# Mutating a minibinder against a hydrogenase maturation protease

The target is the hydrogenase maturation protease of Sulfobacillus thermosulfidooxidans.

Target sequence: MDSTILVAGIGNIFLGDDGFGVEVIRRLSARSLPVSMMVFQDFGIRSVDLVYALHTPWKAVILVDAYAHGETPGHLQVLHITPDDIPTSAPVMDGHSLNPLIVLSMAKQQARTLPPVYLVGCQPLTFGPEEGSMELSAPVEAAIEQACDLVINLGYQLAQNE

Starting binder sequence: SSNSEEDKKEIRRLKKVIKLLKSHIDLVVEAGEKFLEFAEENGFGEEWFEVGDAIYGDEYEIFTRQLELNQKRLRELQ

A model of the two together, with the target as the first chain:
């Protein structure tokens, strides 16, 4: 595990673009990749399961999620989340969605040492209609393959770090 | 037509979505219960129980509503 990268998908597949992270994991898991140092795992909305997964001494963790960052829909951003970026108190719930910082705050409050954490975030367009949607918006769908390539390249780089 | 090929395709889609929603609602309940247990076991403050309720309580309501809407649509096509 200390040489293995966890790639964790987060989000809800019934809420439109909130399914981005889960869909990236699905596509990566379906590829026949030459990189055996990466574990792809769909956590969806299961926050506590992800907190417990962070207890393993991964070489690094890549979180994949729909993440609004003030760009055009479908835009991809990579963030290195340092301990100082992680809130020490419960977030103010402006929305009702699980996000990576909530999970990391939970883990930090357990006073556990976290592995290096990165976020691959996609700017969402929509979270779907009242009856739900399992479909990604066009710009987010168009970003999926680039997101997969970005995750693989990042994971390969992180696995080679000494 | 209620039995058009388009209707038959939509019926199949709805049945699949309904099955997935039912399983998802079960997962939401389980995840919410795990969250509350985790918060209690680790001495998290009351504000964290409100975070869990905001995530999993509201998701239960949302997906129960989604299930109702999709079931209603399926009945209309059958």
């Amino acid at each position: 595990m200390d040489s293995t990268i966890l790639v964790a998908g987060i989000g809800n597949i019934f809420l439109g673009d909130d399914g981005f992270g889960v869909e990236v994991i699905r596509r990566l898991s379906a590829r026949s990749l030459p990189v055996s140092m990466m574990v792809f795992q769909d956590f969806g909305i299961r926050s506590v399961d992800l907190v417990y997964a962070l207890h393993t001494p991964w070489k690094a963790v890549i979180l994949v999620d729909a993440y609004a960052h003030g760009e055009t829909p479908g835009h991809l951003q990579v963030l290195h989340i340092t301990p100082d970026d992680i809130p020490t108190s419960a977030p103010v719930m402006d929305g009702h969605s699980l996000n990576p910082l909530i999970v990391l705050s939970m883990a930090k409050q357990q006073a556990r040492t976290l592995p290096p954490v990165y976020l691959v975030g996609c700017q969402p367009l929509t979270f779907g209609p009242e009856e739900g949607s399992m479909e990604l918006s066009a710009p987010v769908e168009a970003a999926i393959e680039q997101a997969c390539d970005l995750v693989i390249n990042l994971g390969y780089q992180l696995a080679q770090n000494e | 037509s209620s039995n058009s090929e388009e209707d038959k395709k939509e019926i199949r889609r709805l049945k699949k979505v309904i099955k997935l929603l039912k399983s998802h609602i079960d997962l939401v309940v389980e995840a919410g219960e795990k969250f509350l247990e985790f918060a209690e076991e680790n001495g998290f403050g009351e504000e964290w129980f409100e975070v869990g309720d905001a995530i999993y309580g509201d998701e239960y309501e949302i997906f129960t509503r989604q299930l109702e809407l999709n079931q209603k649509r399926l009945r209309e096509l059958q």

All structures and binding outcomes here are computed, not measured.

## Round 1

The binder takes Phe38 to Asp, Glu59 to Asp and Arg65 to Phe. Phe38, in helix 1, rests against target Val48, Val51, Tyr52, Met106 and Gln110. In helix 2, Glu59 grazes target Asn12 and Ile45, and Arg65 forms a salt bridge with target Glu130.

This variant is predicted to bind less avidly than the starting design and is dropped. Asp38 hydrogen-bonds to target Tyr52 and Gln110 but loses Val51 and Met106, while Phe65 finds no lasting partner. A charge on a hydrophobic patch and a missing salt bridge are both plausible costs.

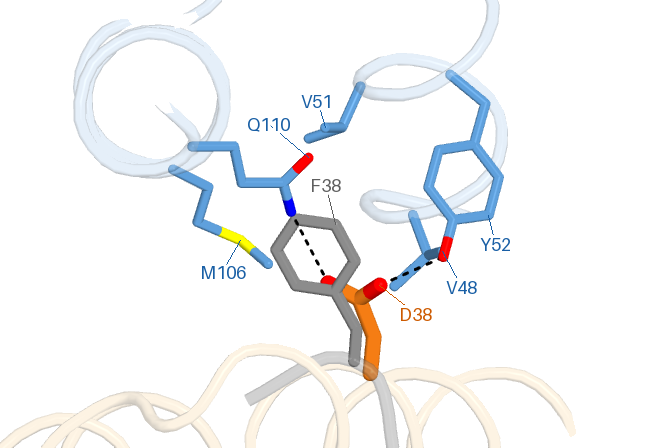
Binder Phe38 to Asp, with the old side chain gray, the new one orange, and target Val48, Val51, Tyr52, Met106 and Gln110 blue. Each close-up shows one of several predicted models, with close polar atoms joined by dashes; some don't hold up in repeat predictions, and the text doesn't count them.

## Round 2

Helix 2 takes Asp58 to Asn, Glu59 to Tyr and Gln66 to Tyr. Asp58 touches target His96, and Glu59 skims target Asn12 and Ile45. Gln66 hydrogen-bonds to the target's Phe14 backbone and lies against its Glu131 and Gly132.

The predicted effect on binding is severely detrimental. No reliable bound arrangement emerges, so contacts cannot explain the loss.

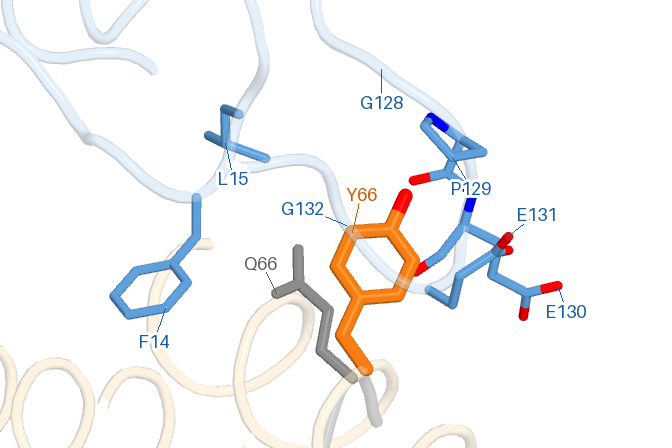
Binder Gln66 to Tyr, overlaid on the earlier pose, with target Phe14, Leu15 and Gly128 through Gly132.

## Round 3

The binder mutations are His24 to Tyr, Glu47 to Ile and Ala54 to Trp. His24, in helix 1, hydrogen-bonds to target Asn12 and touches Phe14 and Ile45. In helix 2, Glu47 meets target Ala90, while Ala54 touches target Met93 and makes a backbone hydrogen bond to His96.

The computed outcome for target engagement is a loss. Tyr24 contacts target Ile13 and Phe14, Ile47 hardly reaches Ala90, and Trp54 keeps only Met93. The hydrogen bonds lost at positions 24 and 54 may contribute.

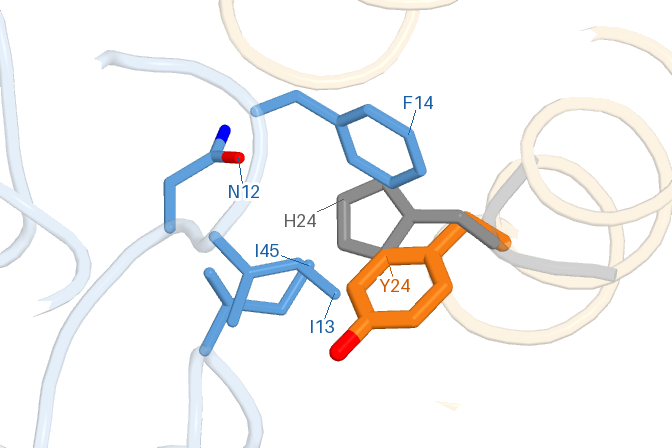
Binder His24 to Tyr beside target Asn12, Ile13, Phe14 and Ile45.

## Round 4

The binder takes His24 to Val, Asn42 to Gly and Leu69 to Tyr. His24 contacts target Asn12, Phe14 and Ile45. Asn42, late in helix 1, hydrogen-bonds to target Gln110, and Leu69, in helix 2, leans on target Glu130 and Glu131.

In the prediction, this set underperforms the best design so far. Val24 retains only target Phe14, Tyr69 retains only Glu131, and Gly42 loses Gln110. Weakened polar anchoring is a possible cause, and glycine may also loosen the helix end.

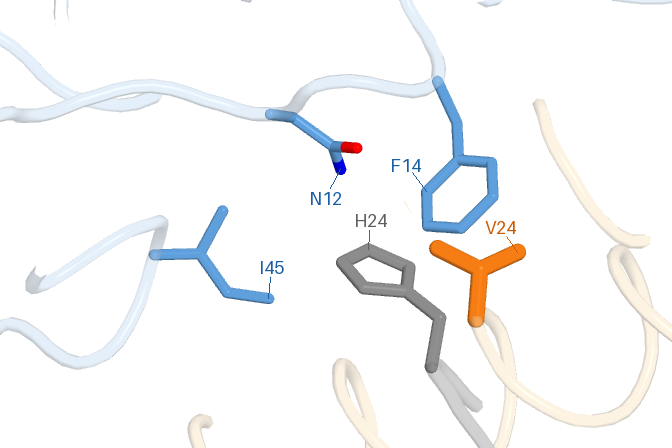
Binder His24 to Val beside target Asn12, Phe14 and Ile45.

## Round 5

The single mutation is Ile55 to Leu in helix 2, where the isoleucine sits against target Leu98 and Ile102.

The mutation is predicted to strengthen binding and is carried forward. Leu55 keeps those partners and adds target Met93 and Ser97. Moving the side-chain branch farther from the backbone probably fits this largely hydrophobic surface better, and leucine also favors helices more than isoleucine does.

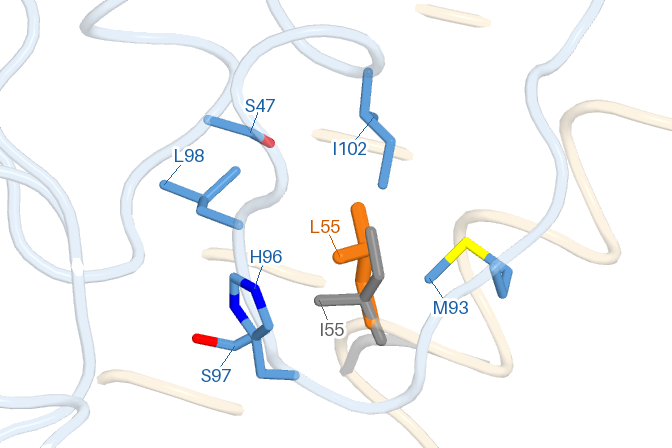
Binder Ile55 to Leu among target Met93, Ser97, Leu98 and Ile102.

## Round 6

Helix 2 takes Arg65 to Lys and Asn70 to Lys. Arg65 pairs with target Glu130, and Asn70 hydrogen-bonds to the backbone of target Glu131.

The variant is expected to bind about as avidly as the best design so far and is not kept. Neither lysine settles against the target. The original polar links therefore seem dispensable, although general attraction between the lysines and this acidic loop could mask a cost.

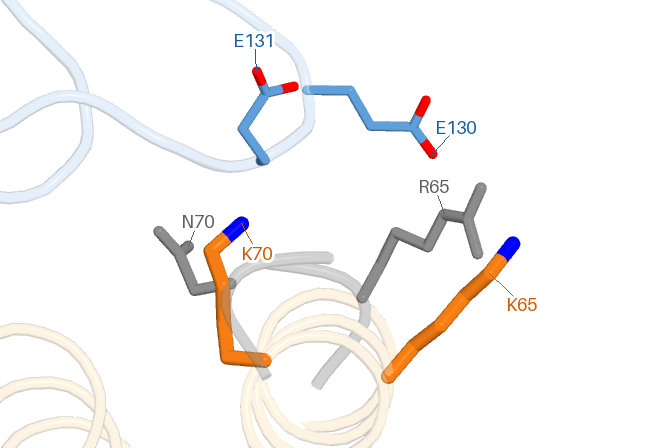
Binder Asn70 to Lys and Arg65 to Lys near target Glu130 and Glu131.

## Round 7

The mutation is Leu20 to Lys in helix 1. The leucine lies against target Phe14 and Met134.

The modelled effect on binding is detrimental. Lys20 reaches the same partners, but binder Gln66 loses its hydrogen bond to the target's Phe14 backbone. That loss, or a charge beside hydrophobic residues, may be costly in this version of the binder.

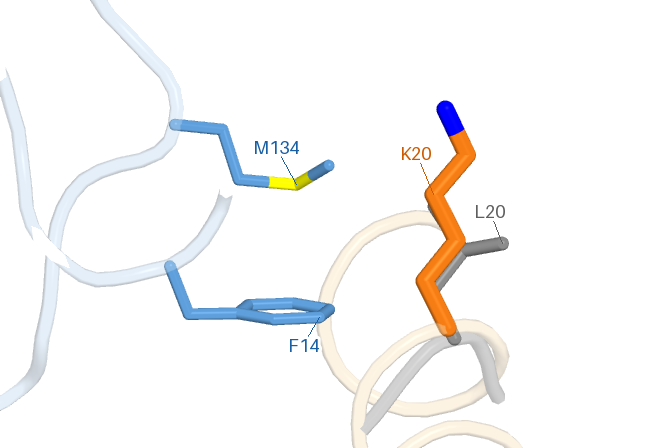
Binder Leu20 to Lys beside target Phe14 and Met134.

## Round 8

Binder Gln66 to Tyr now appears alone. The glutamine bonds to the target's Phe14 backbone and touches its Glu131 and Gly132.

The predicted outcome for engagement is essentially no change, and Gln66 stays. Tyr66 lies along target Glu130 and Glu131 and hydrogen-bonds to the latter's backbone, apparently trading one anchor for another. This mutation alone is thus unlikely to explain round 2.

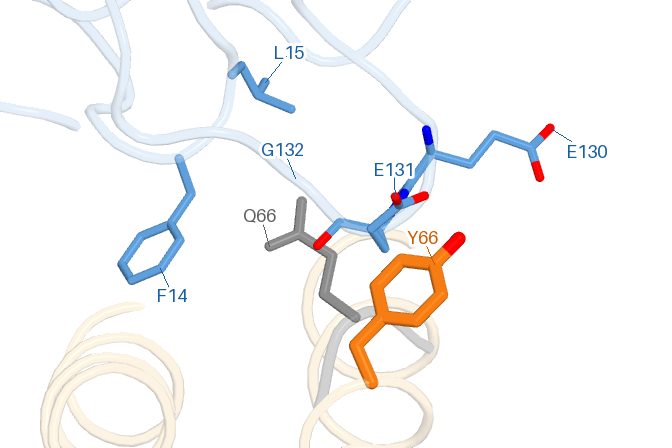
Binder Gln66 to Tyr with target Phe14, Leu15, Glu130, Glu131 and Gly132.

## Round 9

The binder takes Leu21 to Gln and Leu55 to Arg. Leu21, in helix 1, touches target Phe14, while Leu55 covers target Met93, Ser97, Leu98 and Ile102.

This pair's computed standing is far below the best design so far. The binder shifts on the target, Gln21 meets target Glu131, and Arg55 has no stable contact. Replacing hydrophobic anchors on both helices with polar side chains probably unseats it.

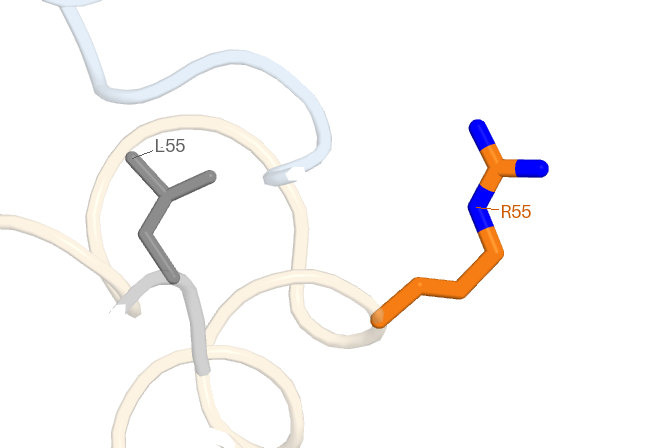
Binder Leu55 to Arg, with the old binder overlaid on the new pose and no target residue near enough to draw.

## Round 10

The mutation is Ala54 to Asp in helix 2, where the alanine touches target Met93.

The change is predicted to leave binding about as it is, and is not kept. Asp54 only brushes Met93, and binder Leu55 loses target Ile102. Position 54 seems to tolerate a negative charge, perhaps because it lies at the interface rim.

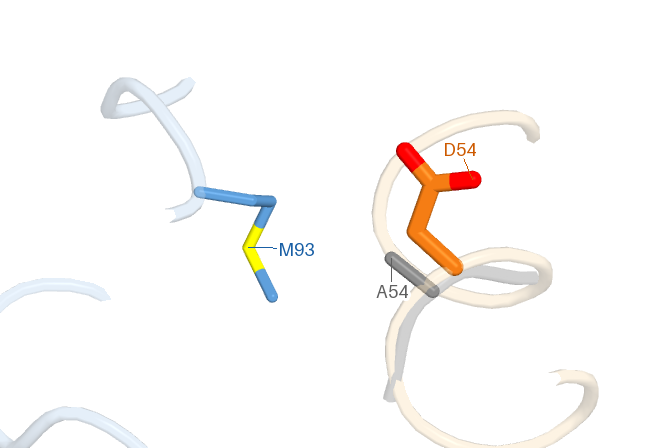
Binder Ala54 to Asp beside target Met93.

## Round 11

Helix 1 takes His24 to Phe, Phe38 to Tyr and Glu40 to Lys. His24 bonds to target Asn12 and touches Phe14 and Ile45, Phe38 covers the patch around target Val48 and Met106, and Glu40 has no regular partner.

This variant is expected to bind far less avidly than the best design so far. Its placement is too uncertain to read contacts from. Phe24 cannot reproduce histidine's hydrogen bond, and Tyr38 might bury a hydroxyl, but both explanations are conjecture.

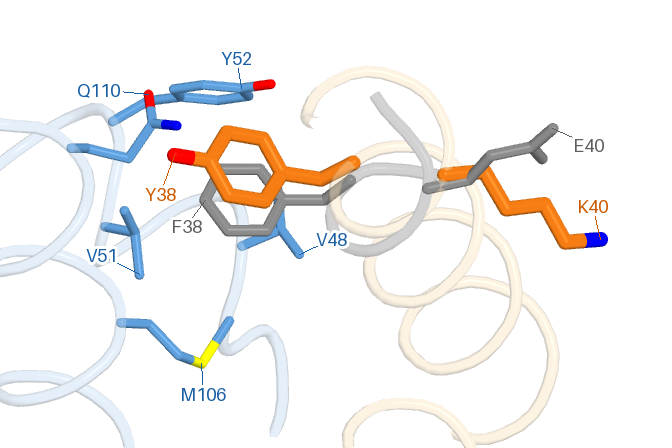
Binder Phe38 to Tyr and Glu40 to Lys, overlaid on the earlier pose, with target Val48, Val51, Tyr52, Met106 and Gln110.

## Round 12

The single mutation is binder His24 to Ala. The histidine hydrogen-bonds to target Asn12 and rests on Phe14 and Ile45.

The computed effect on binding is strongly detrimental, and no dependable pose is found. This isolates position 24: with its present neighbors, the binder appears to rely on the histidine's hydrogen bond, its packing, or both.

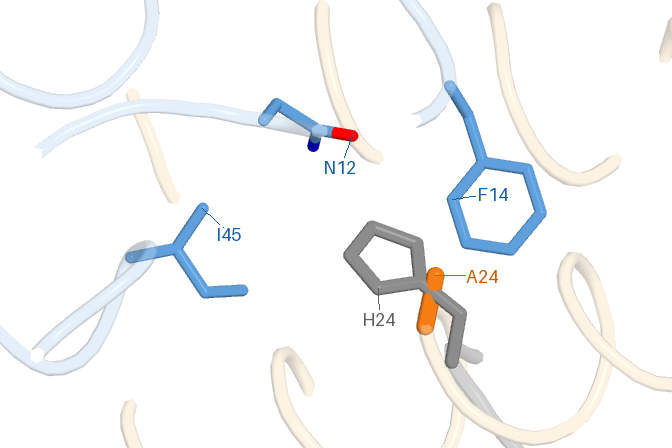
Binder His24 to Ala, overlaid on the earlier pose, with target Asn12, Phe14 and Ile45.

## Round 13

The binder takes Leu27 to Trp, Trp48 to Phe and Val51 to Leu. Leu27, in helix 1, touches target Arg46. In helix 2, Trp48 spans target Ser89, Ala90, Pro91, Ser105 and Met106, and binder Val51 meets target Met93.

The predicted outcome for engagement is a large loss. Phe48 reaches only target Ala90, Met106 and Gln109, while Trp27 and Leu51 make glancing contacts. The smaller ring at 48 may bridge the target's loop and helix less well, though its share is not isolated.

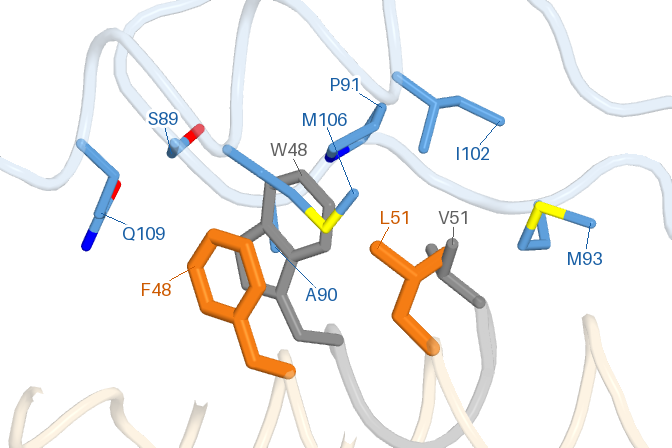
Binder Trp48 to Phe and Val51 to Leu with target Ser89, Ala90, Pro91, Met93, Ile102, Met106 and Gln109.

## Round 14

Helix 1 takes Leu21 to Phe, His24 to Ser and Phe38 to His. Leu21 and His24 both touch target Phe14, His24 also meets Asn12 and Ile45, and Phe38 occupies the patch around target Val48 and Val51.

As modelled, this set greatly underperforms the best design so far. Phe21 and Ser24 contact only target Phe14. His38 hydrogen-bonds to target Tyr52 and Gln110 but loses target Val51. As in round 1, new polar bonds here apparently fail to offset what the set removes.

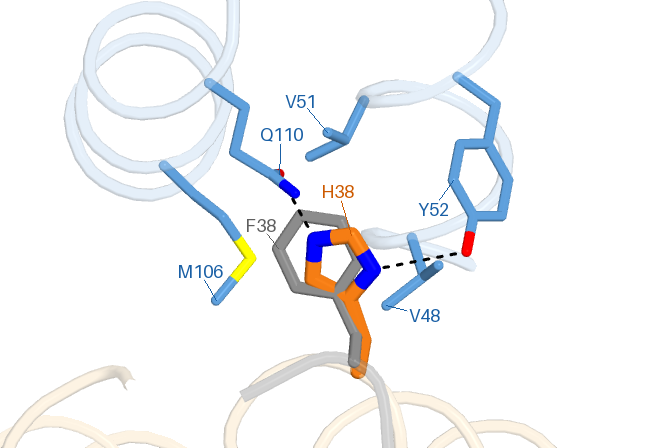
Binder Phe38 to His among target Val48, Val51, Tyr52, Met106 and Gln110.

## Round 15

The binder mutations are Leu21 to Phe, Glu59 to Tyr and Phe63 to Val. Leu21 touches target Phe14, Glu59 now meets target Ser97, and Phe63, in helix 2, lies over target Asn12, Phe14 and Leu15.

Together they are predicted to weaken binding sharply. There is no trustworthy complex to explain why. Tyr59 also appears in round 2 and Phe21 in round 14, making both suspect without establishing either as the cause.

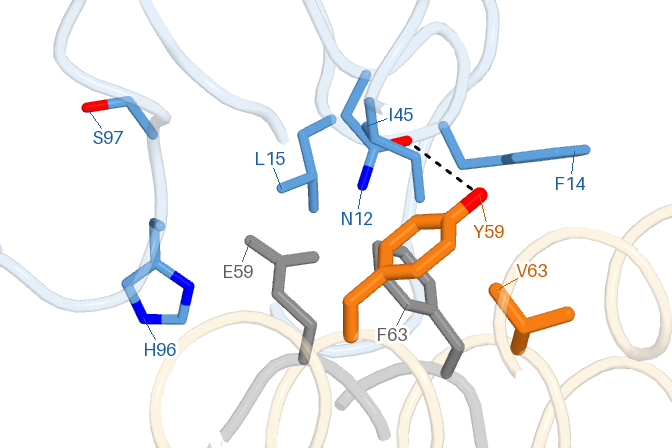
Binder Glu59 to Tyr and Phe63 to Val with target Asn12, Phe14, Leu15, Ile45, His96 and Ser97.

## Round 16

The binder takes Leu20 to Lys, Ala54 to Glu and Phe63 to Arg. Leu20 touches target Phe14 and Met134, Ala54 meets target Met93, and Phe63 covers target Asn12, Phe14 and Leu15.

This variant is predicted to bind more avidly than the best design so far, and all three mutations are carried forward. Lys20 keeps target Met134, Arg63 keeps Phe14, and Glu54 keeps Met93 while making a backbone hydrogen bond to target His96. Binder His24 no longer bonds to target Asn12. Since Lys20 alone is unfavorable, its companions presumably compensate or change its surroundings. Arg63 may suit the nearby acidic target loop.

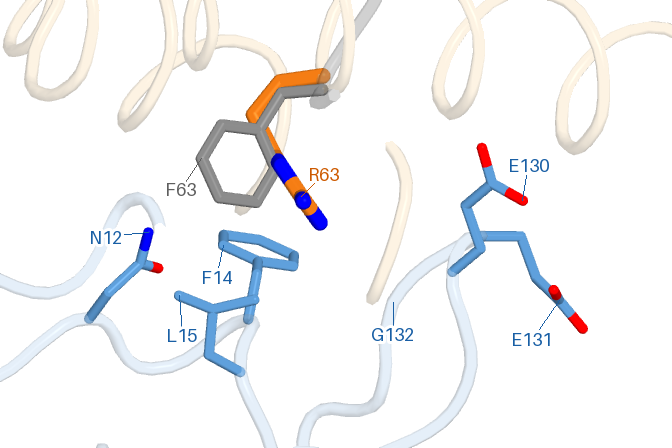
Binder Phe63 to Arg with target Asn12, Phe14, Leu15, Glu130, Glu131 and Gly132.

## Round 17

Helix 1 takes His24 to Gly and Leu27 to Glu. His24 now rests on target Phe14 and Ile45, while Leu27 skims target Ile45 and Arg46.

The computed effect on binding is favorable, and both mutations are kept. Gly24 scarcely reaches Phe14 and Glu27 has no consistent partner, so their own contacts do not explain the gain. Elsewhere, binder Arg63 gains a hydrogen bond to target Asn12, Lys20 reaches target Phe14, and Leu55 regains target Ile102. Removing the histidine may let Arg63 take over its former bonding role, an option absent in round 12.

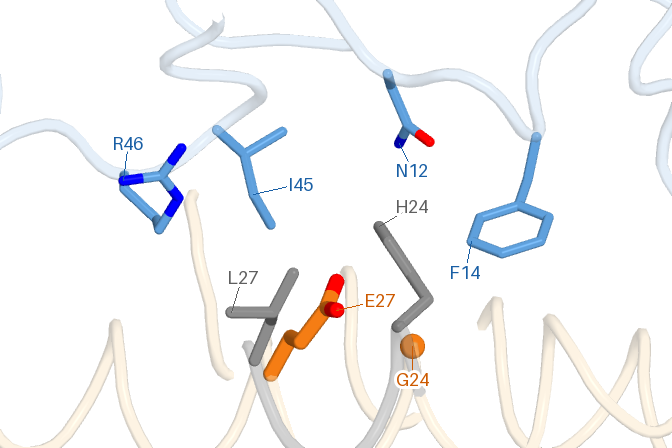
Binder His24 to Gly and Leu27 to Glu with target Asn12, Phe14, Ile45 and Arg46.

## Round 18

The binder takes Phe35 to Tyr, Arg63 to Leu and Leu69 to Asn. Phe35, in helix 1, touches target Val48 and Met106. Arg63 engages target Asn12 and Phe14, and Leu69 lies along target Glu130 and Glu131.

The modelled outcome for engagement is a loss. Tyr35 gives up target Val48, Leu63 keeps Phe14 but loses the Asn12 bond, and Asn69 disengages. Any of these could contribute.

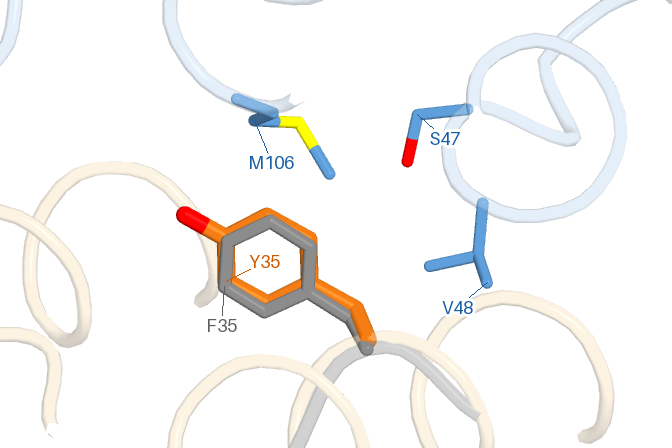
Binder Phe35 to Tyr beside target Ser47, Val48 and Met106.

## The final design and what the target favors

The best design overall comes from round 17 and carries Leu20 to Lys, His24 to Gly, Leu27 to Glu, Ala54 to Glu, Ile55 to Leu and Phe63 to Arg. Its predicted binding is far better than the starting design's, and its interface is modelled with confidence.

Final binder sequence: SSNSEEDKKEIRRLKKVIKKLKSGIDEVVEAGEKFLEFAEENGFGEEWFEVGDELYGDEYEIRTRQLELNQKRLRELQ

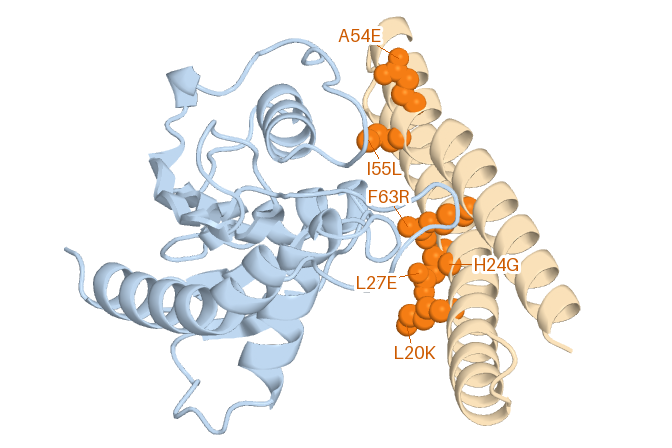
The final complex, with the target pale blue, the binder pale orange and side chains that differ from the start as orange spheres.

The predictions favor a hydrophobic center. Binder Phe35 and Phe38 cover target Val48 and Met106, Trp48 bridges the target's Ser89 to Pro91 loop and its Met106 helix, and Leu55 meets target Met93, Leu98 and Ile102. Only Leu55 is supported by a single mutation; the evidence for the aromatics comes from combinations.

Around target Asn12 and Phe14, they favor binder Leu21 for packing and a side chain able to hydrogen-bond to Asn12: first His24, later Arg63 alongside Gly24 and Glu27. Binder Glu59 also bonds to Asn12 in the final model. Binder Lys34 pairs with target Asp49, and Tyr56 bonds to target Ile45 and Ser47, though neither is tested. Binder positions 54, 65, 66 and 70 tolerate some substitutions.

The predictions argue against polar or charged replacements in the hydrophobic center, a smaller ring at 48 and tyrosine at 59, all judged from combined mutations. They also disfavor removing His24 or introducing Lys20 without supporting changes elsewhere in the binder.